Engineer: An arginine projects from a helix at this site, near a histidine and a tyrosine. The target is an RNA polymerase sigma factor 70 region 4 type 2 domain-containing protein from Mycobacteriaceae: MDSGKPAADRETMAGAPRHLAPGRAAVAAALTQLPVEQRDLLRRAYYDGWSTQQIAADLEMAEVSVKTQLHYALRALQQGLQSVRTLP

The starting binder is an antibody Fv: VH: EVQLVQSGAEVKKPGSSVKVSCKASGGTFSNDDFSWVRQAPGQGLEWMGVIFPRIDLTNYAQKFQGRVTITADESTSTAYMELSSLRSEDTAVYYCARENVNVLKFGSWGQGTLVTVSS VL: NFMLTQPHSVSESPGKTVTISCTRSSGSIRSSNVQWYQQRPGSAPTTVIYENSKRPSGVPDRFSGSIDSSSNSASLTISGLKTEDEADYYCQSLGSNNGIFVFGGGTKLTVL

Predicted complex (target, then binder):
Amino acid sequence: MDSGKPAADRETMAGAPRHLAPGRAAVAAALTQLPVEQRDLLRRAYYDGWSTQQIAADLEMAEVSVKTQLHYALRALQQGLQSVRTLP
Amino acid sequence: EVQLVQSGAEVKKPGSSVKVSCKASGGTFSNDDFSWVRQAPGQGLEWMGVIFPRIDLTNYAQKFQGRVTITADESTSTAYMELSSLRSEDTAVYYCARENVNVLKFGSWGQGTLVTVSS
Amino acid sequence: NFMLTQPHSVSESPGKTVTISCTRSSGSIRSSNVQWYQQRPGSAPTTVIYENSKRPSGVPDRFSGSIDSSSNSASLTISGLKTEDEADYYCQSLGSNNGIFVFGGGTKLTVL
Repeated sequence: MDSGKPAADRETMAGAPRHLAPGRAAVAAALTQLPVEQRDLLRRAYYDGWSTQQIAADLEMAEVSVKTQLHYALRALQQGLQSVRTLP
Repeated sequence: EVQLVQSGAEVKKPGSSVKVSCKASGGTFSNDDFSWVRQAPGQGLEWMGVIFPRIDLTNYAQKFQGRVTITADESTSTAYMELSSLRSEDTAVYYCARENVNVLKFGSWGQGTLVTVSS
Repeated sequence: NFMLTQPHSVSESPGKTVTISCTRSSGSIRSSNVQWYQQRPGSAPTTVIYENSKRPSGVPDRFSGSIDSSSNSASLTISGLKTEDEADYYCQSLGSNNGIFVFGGGTKLTVL
């Protein structure tokens, strides 16, 4: 899962613990819990393969703002994945 | 529990610079994100910028771009904010705030540092 | 970017319920999560609500948060008001540009 190019200026998929590789259903559930703007950023960067420069141009944002928002979206996704795994 | 302890109050002249420190204890410093927020007397909270030490990224509010520098020193678990070209309207309490690594919120705030800019 | 507008002040008697609004000027309130901070006089802010409606450990359940798409606003509701609830309250959301963290102007709550 090293997406070494989206030309997102990231060395790895930051914040995603390697040993917590959830199934597709858990990821889908966690994604639906995110605000739509965060889900859209993750889709553009990781599923559609857009660079942070492309995202910035399309959304009329500074590239540093795109990188910041992607960082927050990944953190929110990680939190959502932990929530679907919690049972007594 | 992460505690944030800031450096003491400062009195500065217009045109000078100030550097406020924020020492974190009780957590993993490199996994946390640190914001600086200021509050002028009788006014609301104003976000200045954030540093993400793990990914070496800093983002500044446009109002402060060019005057503020936010840094982090992992060896001392300390974040810094330096504001240059001080004016009287920069008189404020400056807070550091730690974002929880697992949620998008400010989980811990430093006690605040009063910076007074007077002639 | 957008603004978050709060009433400047609200007041209510002990034991009663107050609601503080936070209206987003452009774009949907649902585009980003909303946080609420309490700041007592002379103290640093503390979080009372995050992710629109969640409470951190230690925050009483008489504090609640909600989102209303029709008015494009968030609300902090405090029931069973106590004198220690007298404070300034700020909403906050993520912006999309040079104002990554957008704070509301703050609401002074007086408990009479």

Analyst: Every structure and binding outcome here is computed, not measured. Numbering is sequential along each chain. H: and L: mark the binder's heavy and light chains, and unprefixed residues are the target's.

Engineer: In CDR-H2, H:Leu57 rests against Val64 and Lys67, while H:Thr58 grazes Val64. What consequence do H:L57D and H:T58S have together?

Analyst: Predicted binding becomes weaker, with no reliable pose, so the starting design remains the current lead. Aspartate may suit that nonpolar contact poorly, though either replacement could be responsible.

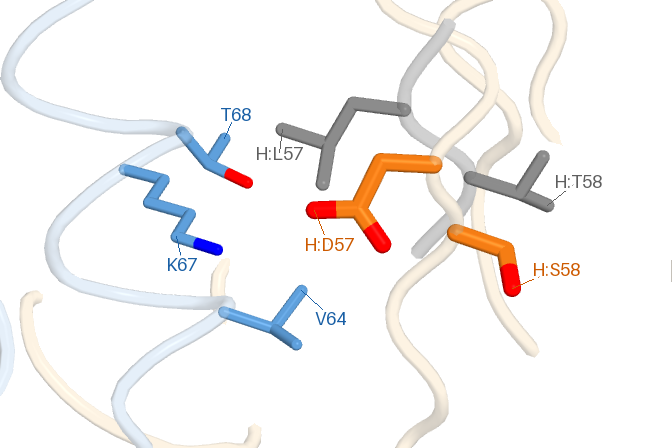
H:L57D and H:T58S, with old side chains gray, new ones orange, and the target's Val64, Lys67 and Thr68 blue. These views use one predicted model apiece and draw its polar contacts as dashes; the discussion ignores those that don't recur across predictions.

Engineer: L:Asn98 in CDR-L3 brushes Ala62 and Ser65. Does the L:N98Q design bind less well than the current lead?

Analyst: No, about as well in the prediction, and it is not kept. Glutamine finds no lasting contact, suggesting a peripheral side chain, although H:Asn102 now meets Gln79.

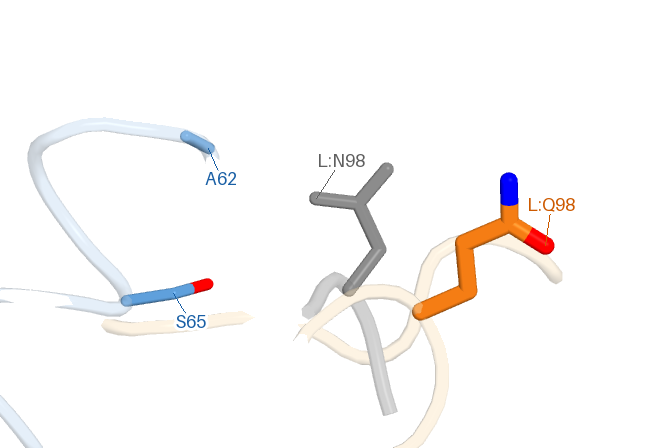
L:N98Q beside Ala62 and Ser65.

Engineer: L:Asn33 in CDR-L1 lies against Pro35. Should I expect L:N33W to boost binding?

Analyst: Yes, a boost is predicted, and this becomes the current lead. Tryptophan keeps Pro35 and adds Leu34 and Ala76. Its broad ring probably bridges nonpolar surface between the target's loop and helix.

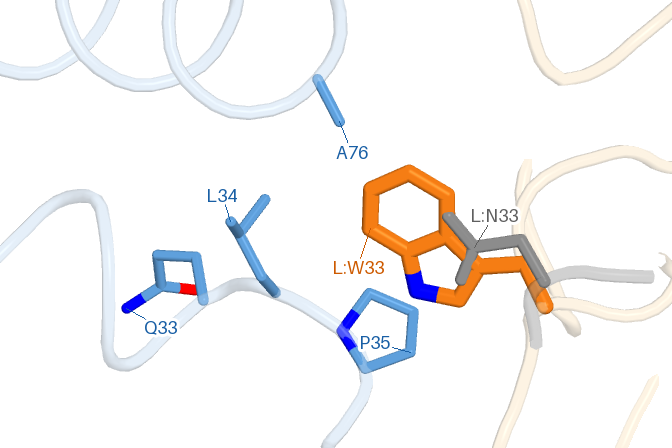
L:N33W with Gln33, Leu34, Pro35 and Ala76.

Engineer: H:Asp33 in CDR-H1 forms a salt bridge with Arg75. With H:D33Q, would the binder hold on more firmly?

Analyst: No, far less firmly in the model, so aspartate stays. No dependable pose emerges, plausibly because neutral glutamine cannot balance the arginine's charge.

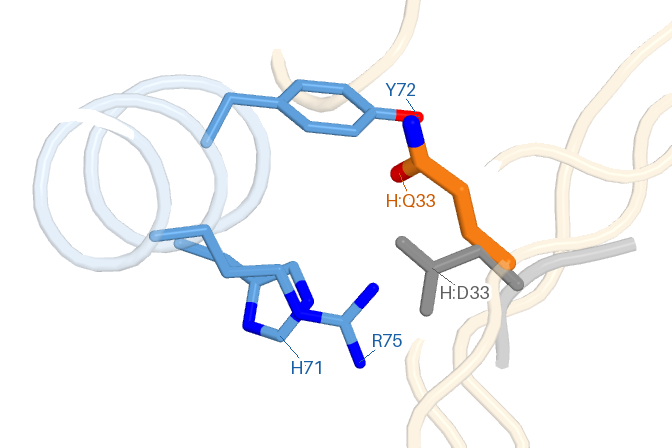
H:D33Q laid onto the earlier pose, near His71, Tyr72 and Arg75.

Engineer: In the current lead, H:Leu57 leans on Lys67. Is the effect of H:L57M on affinity positive, negative or null?

Analyst: Essentially null, as computed, and leucine stays. Methionine touches Val64 and Lys67, apparently doing a similar nonpolar job. Elsewhere, L:Ser31 gains a hydrogen bond to Glu37, while L:Asn97 and L:Ile100 lose contacts.

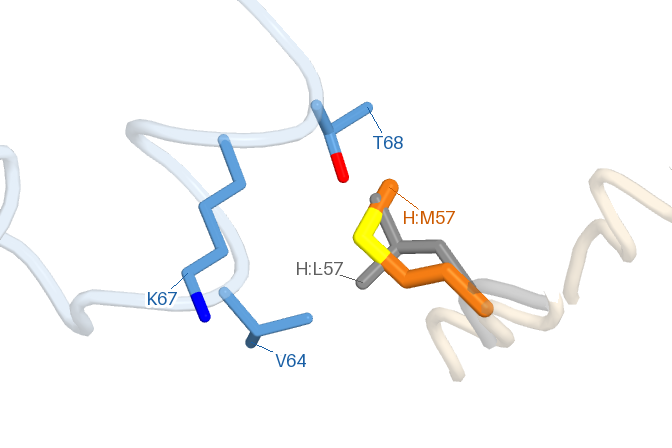
H:L57M beside Val64, Lys67 and Thr68.

Engineer: L:Trp33 covers Leu34, Pro35 and Ala76. What happens to binding with L:W33M?

Analyst: It is predicted to fall sharply, leaving no trustworthy pose, so tryptophan stays. Being hydrophobic seems insufficient here, as a flexible chain lacks the ring's broad, rigid face.

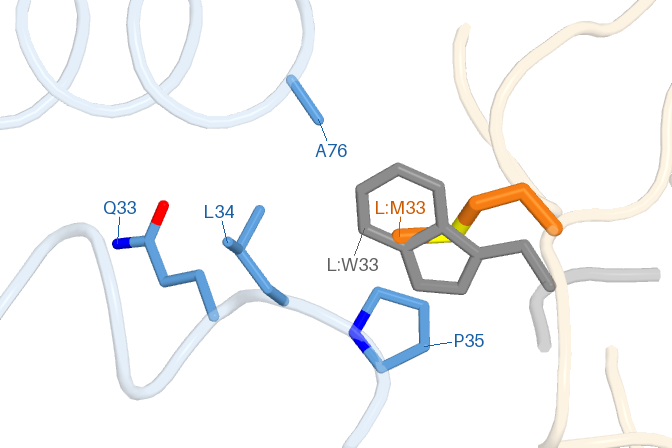
L:W33M with Leu34, Pro35 and Ala76.

Engineer: L:Ser96 in CDR-L3 skims Met61, Ser65 and Gln69. What does L:S96L do to binding?

Analyst: Predicted binding is about unchanged, and the replacement is dropped. Leucine nestles against Met61 and Gln69, with a backbone hydrogen bond to the latter, and L:Ser31 hydrogen-bonds to Glu37. These contacts don't explain the lack of gain.

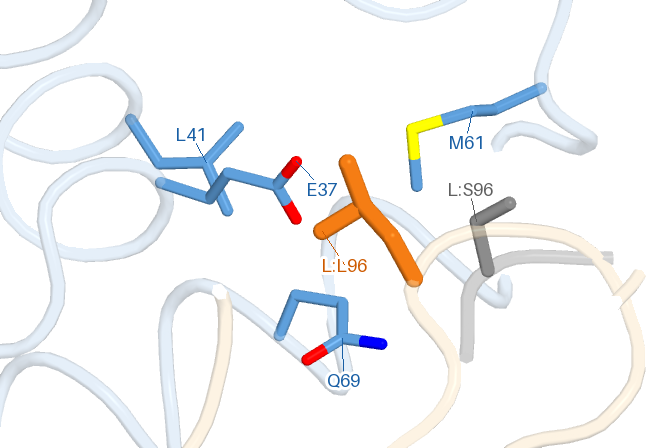
L:S96L among Glu37, Leu41, Met61 and Gln69.

Engineer: H:Asn31 in CDR-H1 makes a backbone hydrogen bond to Arg75, and L:Trp33 spans Leu34, Pro35 and Ala76. Does a design with H:N31D and L:W33Y bind less well?

Analyst: Yes, less well by prediction, without a settled pose, and neither is kept. Tyrosine's smaller ring may cover the patch incompletely, but the new aspartate could also contribute.

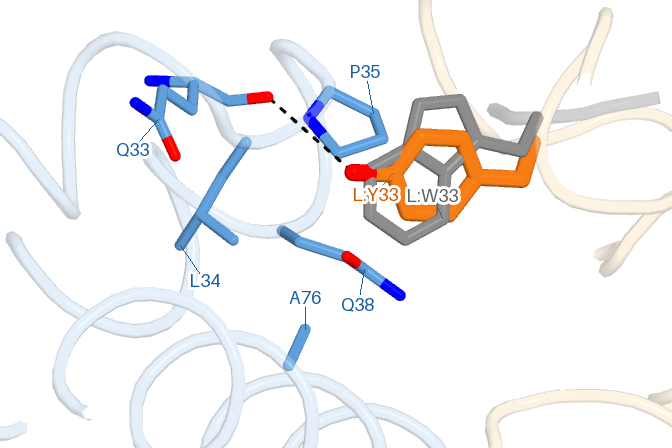
L:W33Y with Leu34, Pro35, Gln38 and Ala76.

Engineer: L:Lys54 in CDR-L2 has no stable target contact. L:Ser96 skims Met61, Ser65 and Gln69, and L:Asn97 touches Met61 and hydrogen-bonds to the backbones of Glu60 and Ala62. Should I expect a boost from L:K54L, L:S96F and L:N97K?

Analyst: Yes, the model favors this design, and all three carry forward. L:Phe96 fits against Glu37, Leu41, Leu59, Met61 and Gln69, with a backbone hydrogen bond to Gln69. L:Lys97 keeps Met61 and forms hydrogen bonds involving backbone with Leu59 and Ser65, while L:Leu54 stays unengaged. Phenylalanine plausibly fills a partly hydrophobic hollow more fully than leucine, though its effect is not isolated.

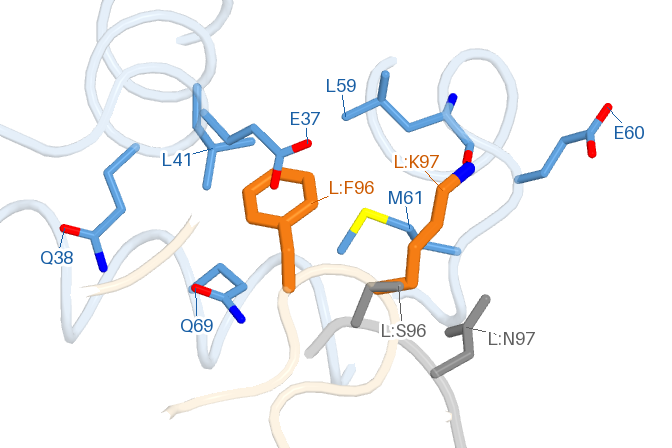
L:S96F and L:N97K with Glu37, Leu41, Leu59, Met61 and Gln69.

Engineer: In CDR-H2, H:Ile55 contacts His71 and H:Asn59 hydrogen-bonds to Thr68. In CDR-H3, H:Val103 grazes Arg75 and Gln79. Would H:I55P, H:N59V and H:V103I give a firmer hold?

Analyst: No, the predicted hold is far weaker, and all are discarded. Proline scarcely reaches His71, valine meets Thr68 without the hydrogen bond, and isoleucine has no steady partner. Both lost packing and lost polarity may matter.

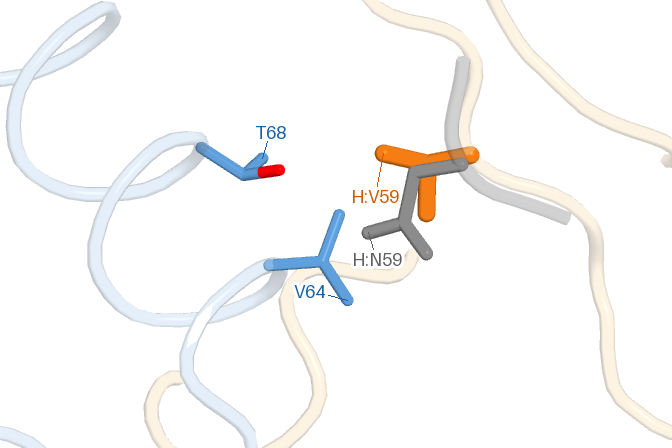
H:N59V beside Val64 and Thr68.

Engineer: L:Trp33 covers the Pro35 patch, L:Phe96 occupies the Leu41 hollow, and L:Lys97 touches Leu59, Met61 and Ser65. Is the combined effect of L:W33N, L:F96Y and L:K97N positive, negative or null?

Analyst: Negative for predicted affinity, so the current lead stands. L:Asn33 makes no lasting contact, L:Tyr96 retains only Met61 and Gln69, and L:Asn97 meets Met61 and Ala62's backbone. Reduced nonpolar coverage at both patches is a likely cause.

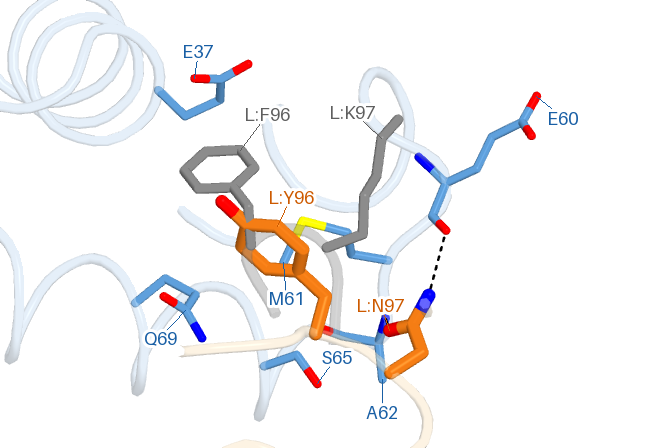
L:F96Y and L:K97N near Met61, Ala62 and Gln69, with the old binder laid onto the new pose.

Engineer: L:Ser32 in CDR-L1 brushes Pro35, and L:Gly99 in CDR-L3 just reaches Ser65, Thr68 and Gln69. What happens with L:S32N and L:G99L?

Analyst: Modelled binding drops steeply, with no convincing pose, and neither is retained. Leucine may be too bulky so close to the helix, though L:S32N could share the blame.

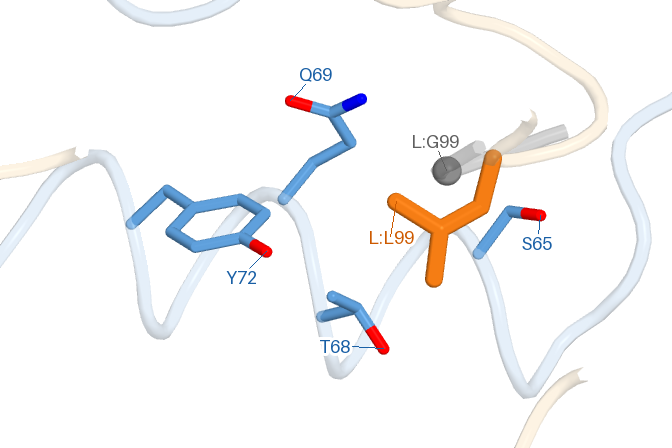
L:G99L with Ser65, Thr68, Gln69 and Tyr72.

Engineer: H:Asn100 in CDR-H3 grazes Arg75, and L:Gly95 in CDR-L3 makes a backbone hydrogen bond to Gln69. What follows from H:N100G and L:G95V?

Analyst: Predicted binding becomes stronger, and both join the current lead. Each position keeps its contact and L:Ser31 slips off Glu37, so the contacts leave this gain unexplained.

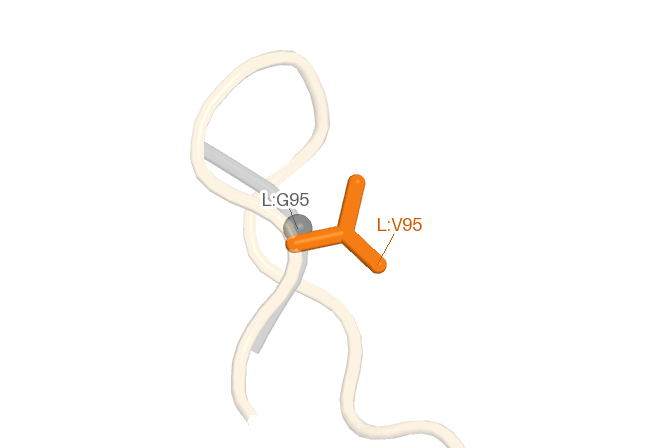
L:G95V, with no target residue close enough to draw.

Engineer: H:Asp32 in CDR-H1 lightly touches Arg75, L:Ser31 skims Pro35 and Glu37, and L:Leu94 in CDR-L3 presses on Gln69 and Tyr72. Does a design with H:D32R, L:S31D and L:L94K bind less well?

Analyst: Yes, far less well in the prediction, and it is set aside. Without a reliable pose, I can only infer repulsion near Arg75 and Glu37, or a cost for burying lysine beside Tyr72.

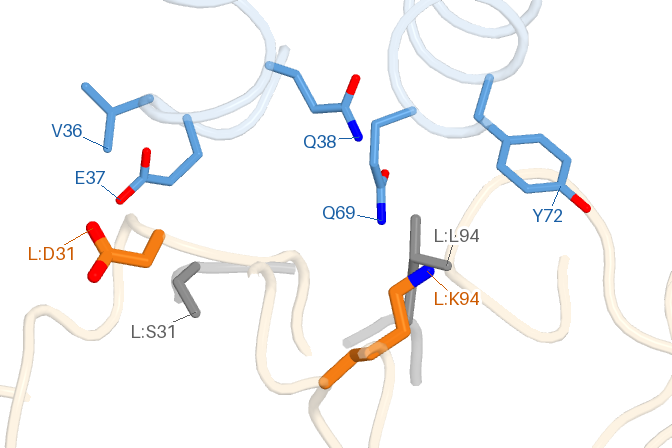
L:L94K and L:S31D with Glu37, Gln38, Gln69 and Tyr72.

Engineer: H:Phe52 in CDR-H2 lies across Thr68, His71 and Tyr72, while L:Gly99 skirts Ser65, Thr68, Gln69 and Tyr72. Should I expect H:F52I with L:G99A to boost binding?

Analyst: Yes, a boost is expected, and both are kept. Isoleucine retains only His71, while alanine settles against Ser65, Thr68 and Gln69. Elsewhere, H:Glu99 gains packing against Arg75. A methyl group may fit where leucine would crowd, but neither replacement is tested alone.

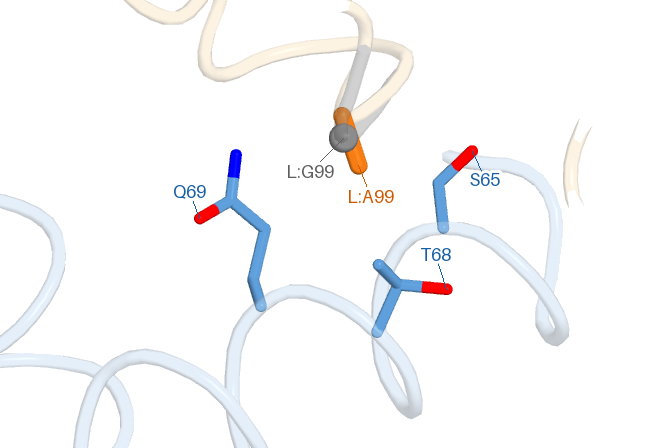
L:G99A beside Ser65, Thr68 and Gln69.

Engineer: Which design is best overall?

Analyst: This last one, predicted to bind far better than the start, with a confidently modelled interface. It carries H:F52I, H:N100G, L:N33W, L:K54L, L:G95V, L:S96F, L:N97K and L:G99A: VH: EVQLVQSGAEVKKPGSSVKVSCKASGGTFSNDDFSWVRQAPGQGLEWMGVIIPRIDLTNYAQKFQGRVTITADESTSTAYMELSSLRSEDTAVYYCAREGVNVLKFGSWGQGTLVTVSS VL: NFMLTQPHSVSESPGKTVTISCTRSSGSIRSSWVQWYQQRPGSAPTTVIYENSLRPSGVPDRFSGSIDSSSNSASLTISGLKTEDEADYYCQSLVFKNAIFVFGGGTKLTVL

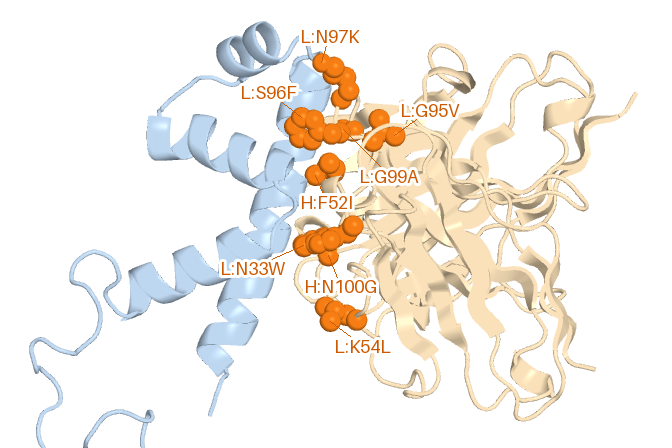
The final complex, with the target pale blue, the binder pale orange, and side chains that differ from the start as orange spheres.

Engineer: What does this target want from a binder?

Analyst: The predictions most directly favor tryptophan at L:33, over Leu34, Pro35 and Ala76, and aspartate at H:33, which joins H:Glu99 in pairing with Arg75. Combined replacements also point to phenylalanine at L:96 for the Leu41, Leu59 and Met61 hollow, and a small alanine at L:99 against the helix. Nonpolar side chains cover much of the rest: H:Ile52 and H:Ile55 on His71, L:Leu94 and L:Phe101 on Tyr72, and leucine or methionine at H:57.

The predictions argue against shrinking L:Trp33 or neutralizing H:Asp33. Less certainly, they disfavor charge at H:57 or L:94, like charges near Arg75 or Glu37, bulk at L:99, and proline at H:55 together with valine at H:59.